Designing a minibinder against immunity protein Imm1

The target is immunity protein Imm1 from Pseudonocardiaceae, or possibly one domain of it.

Target sequence: MSFTAHWHVYRPDELPAEETLVVETPADVDHLVARLSDPDSSPAMVFHSARPEIVSEWSGETVDDHLLWALVHKGFGYLDFHSPEHVSCALVGDPASEGYHYDYVDYDPGSGVALDLFTRALKEFLRTAERPTCAEWRDTD

Starting binder: QRRRRVFDELAEQIGGPRYLIYARPDPDDPDVLRVLFIFRLDGVRVVERYRYRESTRELVRVR

Computed backbone of the complex, before any changes:
């Protein structure tokens, strides 16, 4: 089982660099967390290979049935998850986490967790393709 | 809530499930949302980006 992560690395006076990582092992999760810890990294879009593709009844297009947004910001990890089972949810985290505002997703203050828990959550997602149970979540829809 | 109703309209106009549509306010124009829709075309993941003007309910694709 695997997931892919897609993100950008921002650079002064240049177009952002596009980054992709295929994650197959727990060690690859450690590598991803290290990469996302670069302060110039955007949130990453994460898609699991074991989750189904679906056909949208509105557009006829094939879509993934989920998206996990993952961010490391100032020492905290943030997760925002969308799926049929959990329409929109985010981690409940440390009050000291300041949050982050991105073009397409917001991470509220207090929703960031310590990096060891963030890493464990991503390793659970790799193994199960389901919302990690090792962390606490709240609905955001 | 207003945000839920806006997302329902975005889903209708884009033609996709609400949970695959991502949006937040444009920091430079409070009447505009930056919108993302992600789907697959011939096995390849495609990201479509939109601007949605709340006052006019107009959705315009951007690159």
């Amino acid at each position: 089982m695997s997931f892919t992560a897609h993100w950008h690395v921002y650079r002064p006076d240049e177009l952002p660099a596009e980054e992709t990582l295929v994650v197959e092992t727990p060690a690859d999760v450690d590598h991803l967390v290290a990469r996302l810890s670069d302060p110039d990294s955007s949130p990453a879009m994460v898609f699991h290979s074991a989750r189904p593709e679906i056909v949208s009844e509105w557009s006829g297009e094939t879509v993934d049935d989920h998206l996990l947004w993952a961010l490391v910001h100032k020492g905290f990890g943030y997760l925002d998850f969308h799926s049929p089972e959990h329409v929109s949810c985010a981690l409940v985290g440390d009050p000291a986490s300041e949050g982050y505002h991105y073009d397409y997703v917001d991470y509220d203050p207090g929703s960031g967790v310590a990096l060891d828990l963030f890493t464990r959550a991503l390793k659970e997602f790799l193994r199960t393709a389901e919302r990690p149970t090792c962390a606490e979540w709240r609905d955001t829809d | 809530q207003r945000r839920r109703r806006v997302f329902d309209e975005l889903a209708e106009q884009i033609g996709g499930p609400r949970y695959l549509i991502y949006a937040r306010p444009d920091p430079d124009d409070p009447d505009v949302l930056r919108v993302l829709f992600i789907f697959r075309l011939d096995g390849v993941r495609v990201v479509e980006r939109y601007r949605y003007r709340e006052s006019t309910r107009e959705l315009v694709r951007v690159r």

Every structure and outcome here is a prediction, with no experimental measurement behind it.

Mutant 1. What does Y19F/Y22F do to the starting binder? Its loop residue Y19 rests against target D65, S83, P84 and V87, while Y22, on its first strand, meets target L67, W69 and H82.

Result: The mutant ranks higher and becomes the current lead. Both rings keep their partners, with F19 adding target H82 and F22 adding target Y104, although binder R34 and L36 lose packing against target D103 and W69, respectively. Removing the hydroxyls may suit this partly hydrophobic surface, but neither substitution can be credited alone.

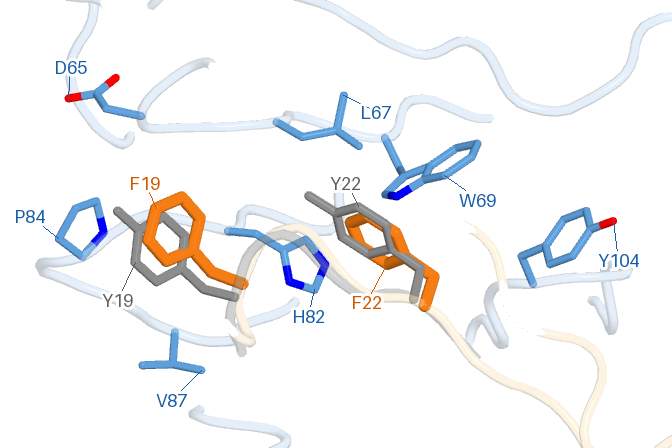
Y19F/Y22F, with old side chains in gray, new ones in orange and target residues, including W69, H82 and P84, in blue. Here and below, any dashes link polar atoms that lie close in one sampled model; the text follows the consensus of the predictions, so the two can differ.

Mutant 2. How does R3K fare, given that R3 in the binder's helix only grazes target T140?

Result: It is a far poorer predicted binder and cannot be placed reliably on the target. So faint a contact does not explain the drop.

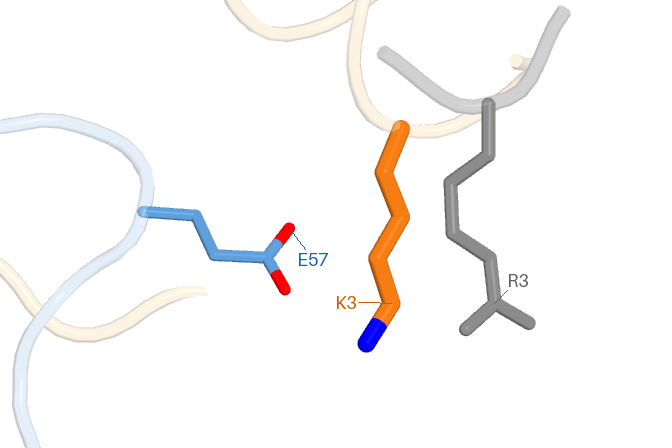
R3K near target E57, with the old binder overlaid on the new pose.

Mutant 3. What follows from R3Y/L20Y/F22E? Binder R3 grazes target T140, loop residue L20 touches target V63, and F22 sits against target L67, W69, H82 and Y104.

Result: The combination is predicted to be very damaging, and no dependable bound arrangement emerges. Burying a charged glutamate in a largely aromatic patch is a plausible cause, though the tyrosines may contribute.

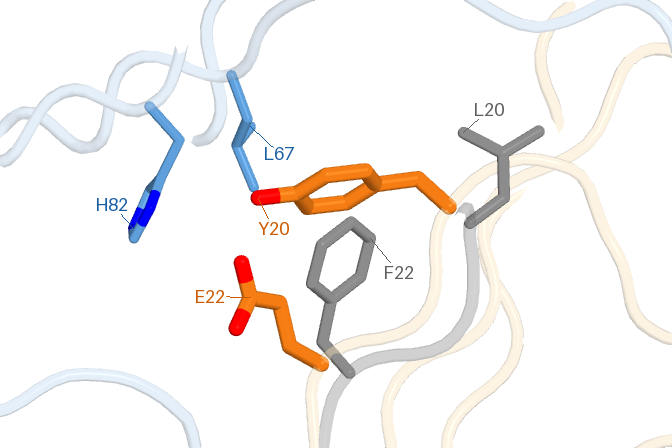
L20Y/F22E near target L67 and H82, with the old binder overlaid on the new pose.

Mutant 4. What about L20M/L36M/L41R? Binder L20 touches target V63. On the binder's second strand, L36 meets target Y104 and L41 has no consistent partner.

Result: This mutant is far superior by the score and becomes the current lead. M20 now lies against target L67, M36 spans target W69 and Y104, and R41 forms a salt bridge with target E61. Flexible methionines and a complementary charge may together outweigh the losses: binder G15's backbone hydrogen bond to target S59, and binder I38's packing against target M45 and F47.

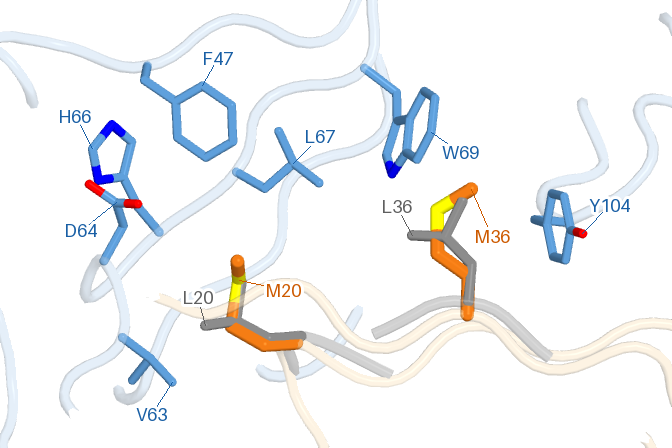
L20M/L36M among target residues including V63, L67, W69 and Y104.

Mutant 5. What does R3K do in this background, where binder R3 has no steady contact?

Result: It is predicted to be tolerated, ranking about the same, and is not carried forward. K3 hydrogen-bonds to the backbone of target T140, apparently to little effect.

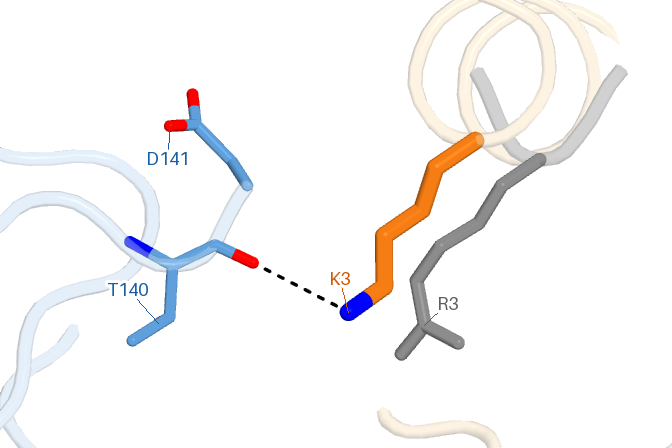
R3K beside target T140 and D141.

Mutant 6. How does R34H compare? On the binder's second strand, R34 forms a salt bridge with target D103 and leans on target Y104.

Result: The mutant is more likely to bind, by the model, and becomes the current lead. H34 merely brushes target Y104, while binder R24 loses its contacts with target D103 and D106, including a salt bridge to the latter. These losses do not explain the gain.

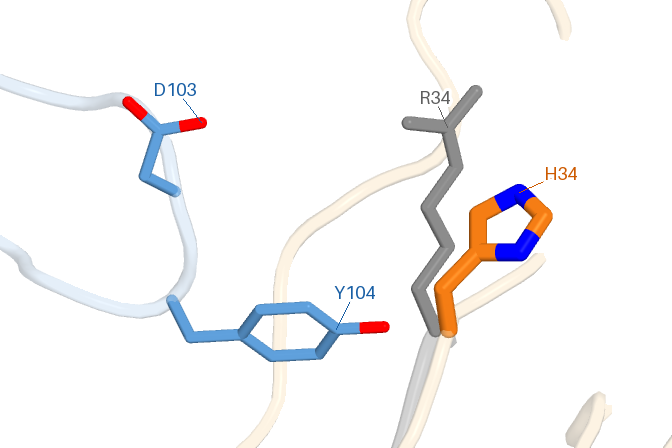
R34H beside target D103 and Y104.

Mutant 7. What happens with F19H/M20L/F39P? Binder F19 nestles among target I54, D65, H82, S83, P84 and V87. M20 lightly touches several target residues, including V63 and L67, and second-strand F39 rests on target E61.

Result: It ranks far lower. The binder shifts, leaving H19 and P39 with only glancing contacts and L20 with no steady one. Binder F22 loses target W69, and binder R24 loses target Y104. A more polar ring at 19 and a strand-distorting proline are both plausible causes.

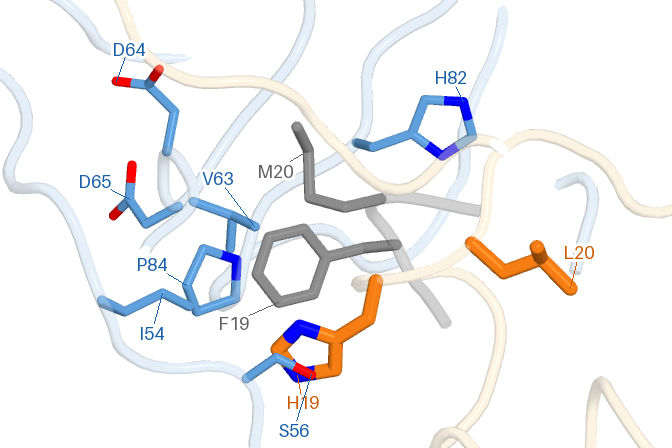
F19H/M20L among target residues including I54, V63, H82 and P84.

Mutant 8. What is the effect of R4L, where R4 in the binder's helix forms a salt bridge with target D141?

Result: The substitution is predicted to be severely damaging. L4 still lies against target D141, and binder R24 gains contact with target D103. A nonpolar side chain may be a poor neighbour for the carboxylate of D141.

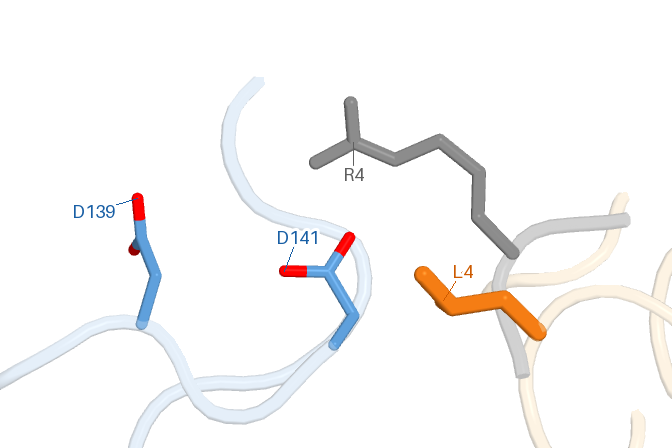
R4L beside target D139 and D141.

Mutant 9. How does R18Q/M36R/R41K fare? Binder loop residue R18 pairs with target D141, M36 covers target W69 and Y104, and R41 pairs with target E61.

Result: By the model it is far less likely to bind, and its placement is uncertain. Putting a charge into the aromatic patch, or removing one opposite target D141, could be responsible.

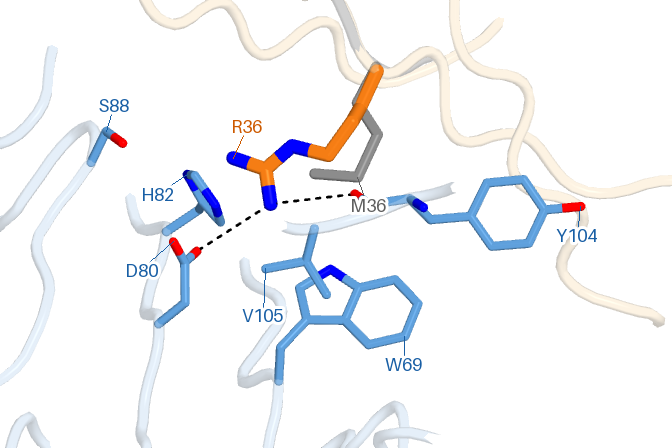
M36R near target W69, H82 and Y104, with the old binder overlaid on the new pose.

Mutant 10. What does R4K/V44E change? Binder R4 pairs with target D141, while third-strand V44 has no regular partner.

Result: The ranking is about level, and the current lead stays. Neither new residue holds a steady contact, so the salt bridge at position 4 seems dispensable. The trouble with R4L may therefore lie in leucine itself.

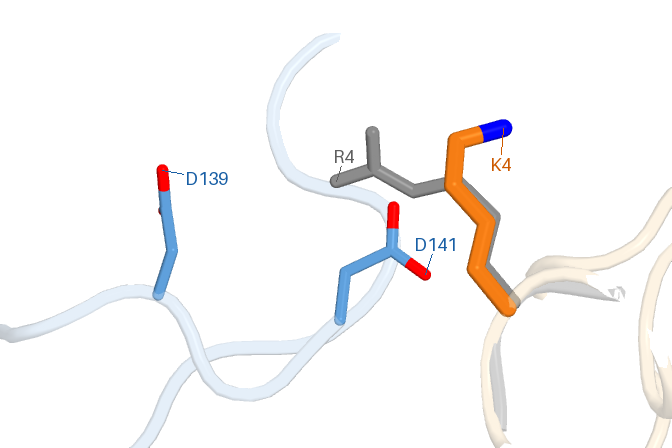
R4K beside target D139 and D141.

Mutant 11. What comes of R18H/R45E? Binder R18 pairs with target D141, and third-strand R45 lies against target F47 while forming a salt bridge with target D64.

Result: The mutant is far inferior by the score, with no trustworthy pose. Glutamate at 45 would probably repel target D64, and histidine at 18, being mostly neutral, is unlikely to replace arginine's charge.

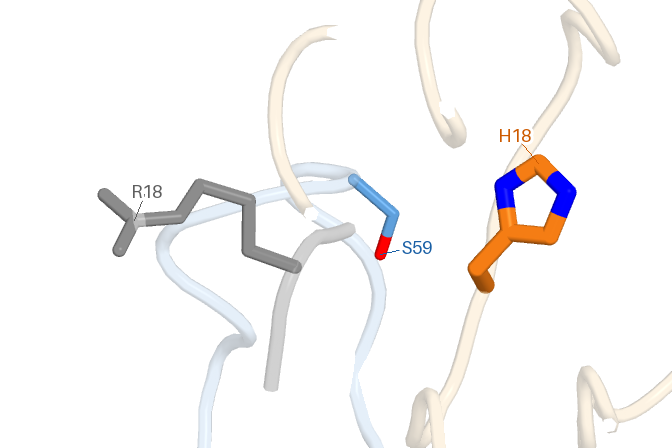
R18H near target S59, with the old binder overlaid on the new pose.

Mutant 12. How does R3K behave with H34 present and binder R3 just brushing target T140?

Result: Predicted binding is about unchanged, and the substitution is not kept. K3 only skims target D106 and T140. Since the same substitution ranks far lower in mutant 2, its effect may depend on the background or reflect variability in the prediction.

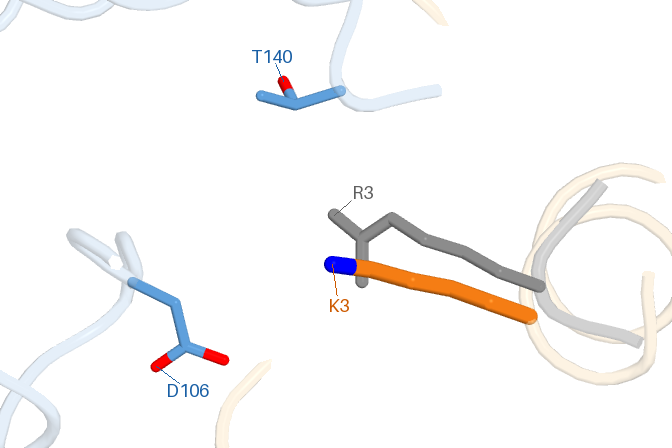
R3K beside target D106 and T140.

Mutant 13. What about G16Y/R18Y/R45F? Binder loop residue G16 grazes target W58, R18 pairs with target D141, and R45 engages target F47 and D64.

Result: This is a much poorer predicted binder, without a reliable position on the target. Aromatic rings cannot replace the salt bridges, and replacing glycine may also restrict the loop.

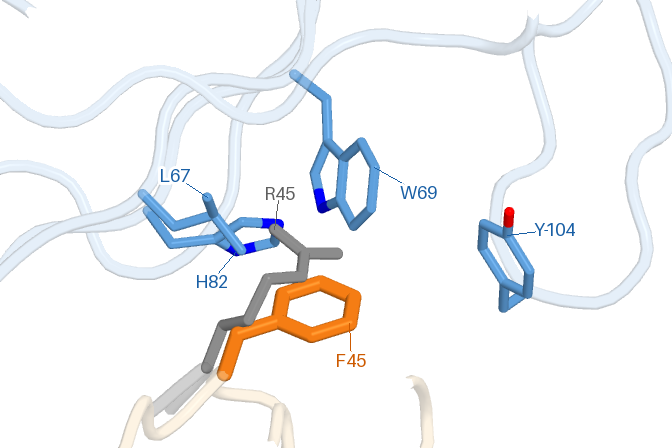
R45F near target L67, W69, H82 and Y104, with the old binder overlaid on the new pose.

Mutant 14. What does V60T do on the binder's fourth strand, where V60 makes no consistent target contact?

Result: It ranks about the same and is not adopted. T60 likewise has no steady partner, which probably explains why its hydroxyl matters little.

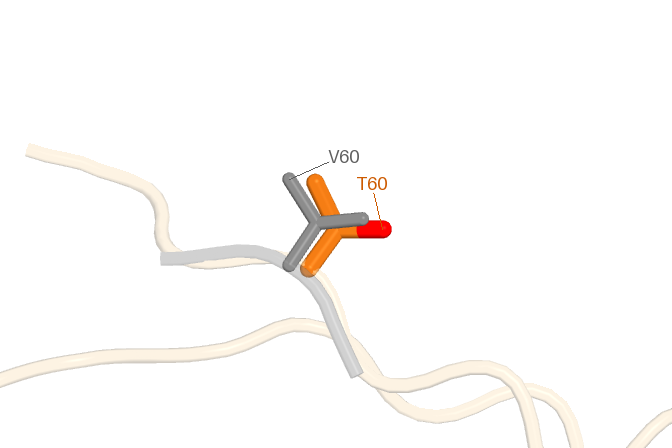
V60T, with no target residue close enough to be drawn.

Mutant 15. How does F22H/F37M compare? Binder F22 sits against target L67, W69, H82 and Y104, and second-strand F37 rests on target V63.

Result: The pair ranks far below the current lead. H22 gains a hydrogen bond to target W69 but loses target Y104, and M37 scarcely reaches target V63. Binder G15 and F19 add backbone hydrogen bonds, and M20 meets target H66. These gains apparently cannot make up for reduced hydrophobic packing.

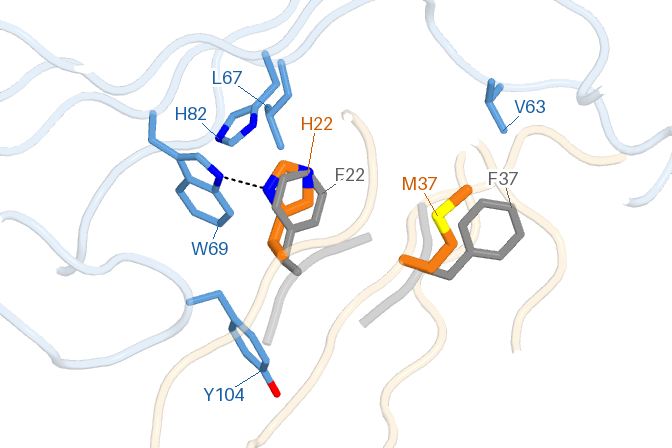
F22H/F37M among target V63, L67, W69, H82 and Y104.

Mutant 16. What follows from G15V/A23Y/R24Y? Binder loop residue G15 skims target S56 and W58. On the first strand, A23 grazes target Y104 and R24 lies against it.

Result: The set is predicted to be highly damaging, and the model settles on no convincing complex. Added bulk might crowd the interface or strain the loop, but no single cause is isolated.

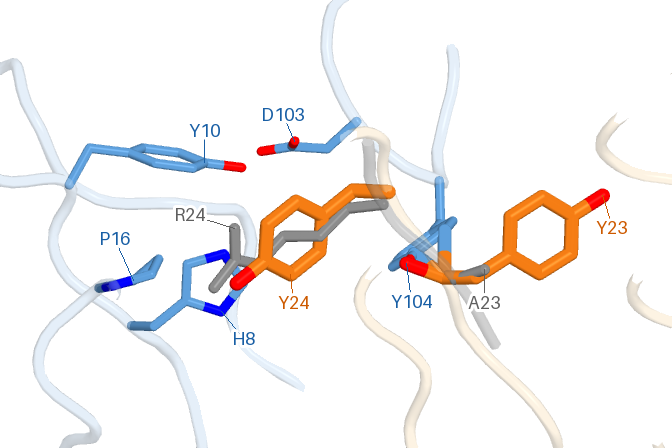
A23Y/R24Y near target Y10, D103 and Y104, with the old binder overlaid on the new pose.

Mutant 17. What happens with P17W/F22M? Binder loop residue P17 touches target V63, and F22 contacts target L67, W69, H82 and Y104.

Result: Binding is much less likely, by the model. W17 meets target I54, which binder F19 loses, and M22 no longer reaches target H82. Binder G15 and M20 gain contacts, yet tryptophan may disturb F19's seating, and methionine may fill the patch less well than a ring.

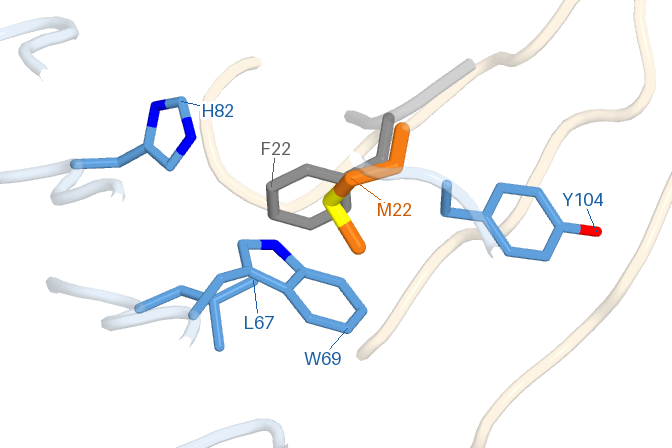
F22M among target L67, W69, H82 and Y104.

Mutant 18. How does F22M/F39S fare? Binder F22 occupies that same patch around target W69, and F39 rests on target E61.

Result: It ranks far lower, with no well-defined bound arrangement. Losing both rings probably removes too much packing surface, though their shares cannot be separated.

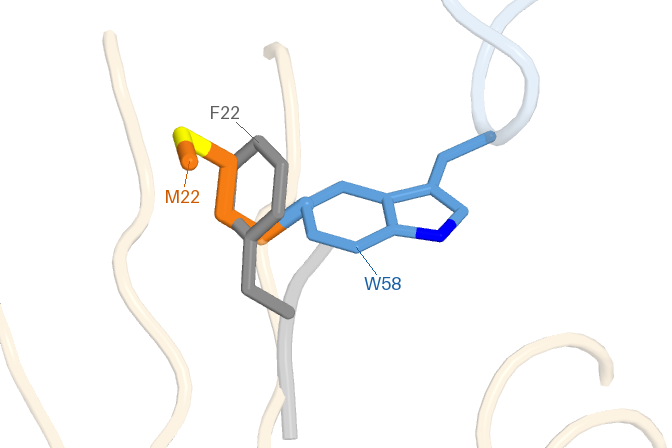
F22M near target W58, with the old binder overlaid on the new pose.

The best design overall is mutant 6, which carries Y19F/L20M/Y22F/R34H/L36M/L41R. It is a far better predicted binder than the start, and its interface is modelled with confidence.

Final binder: QRRRRVFDELAEQIGGPRFMIFARPDPDDPDVLHVMFIFRRDGVRVVERYRYRESTRELVRVR

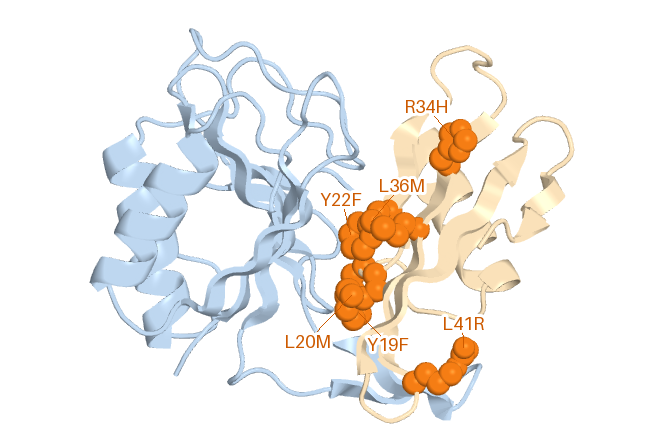
The whole final complex, with the target in pale blue, the binder in pale orange and side chains that differ from the start as orange spheres.

Against this target, the predictions favor hydrophobic packing supported by positive charges. They favor phenylalanine at binder position 19, facing target I54, H82, P84 and V87, and at 22, facing target L67, W69, H82 and Y104. Binder M36 shares that second patch, M20 lies lightly beside it, and P17, F37 and F39 cover target V63 and E61. Arginines suit the acidic surroundings: binder R18 pairs with target D141, R40 with target E53 and D64, R41 with target E61, and R45 with target D64. R40 also makes a backbone hydrogen bond with target T62. Most of these preferences rest on combined substitutions, and R40 is never varied.

Not every salt bridge is needed, since the predictions prefer histidine to arginine at binder position 34 and tolerate lysine at 4, along with glutamate at 44 and threonine at 60. They argue against leucine at 4, and against combinations that put polar or charged residues at 19, 22, 36 or 39, remove the ring at 22, replace the arginines at 18 and 45, or add bulk at 15 to 17.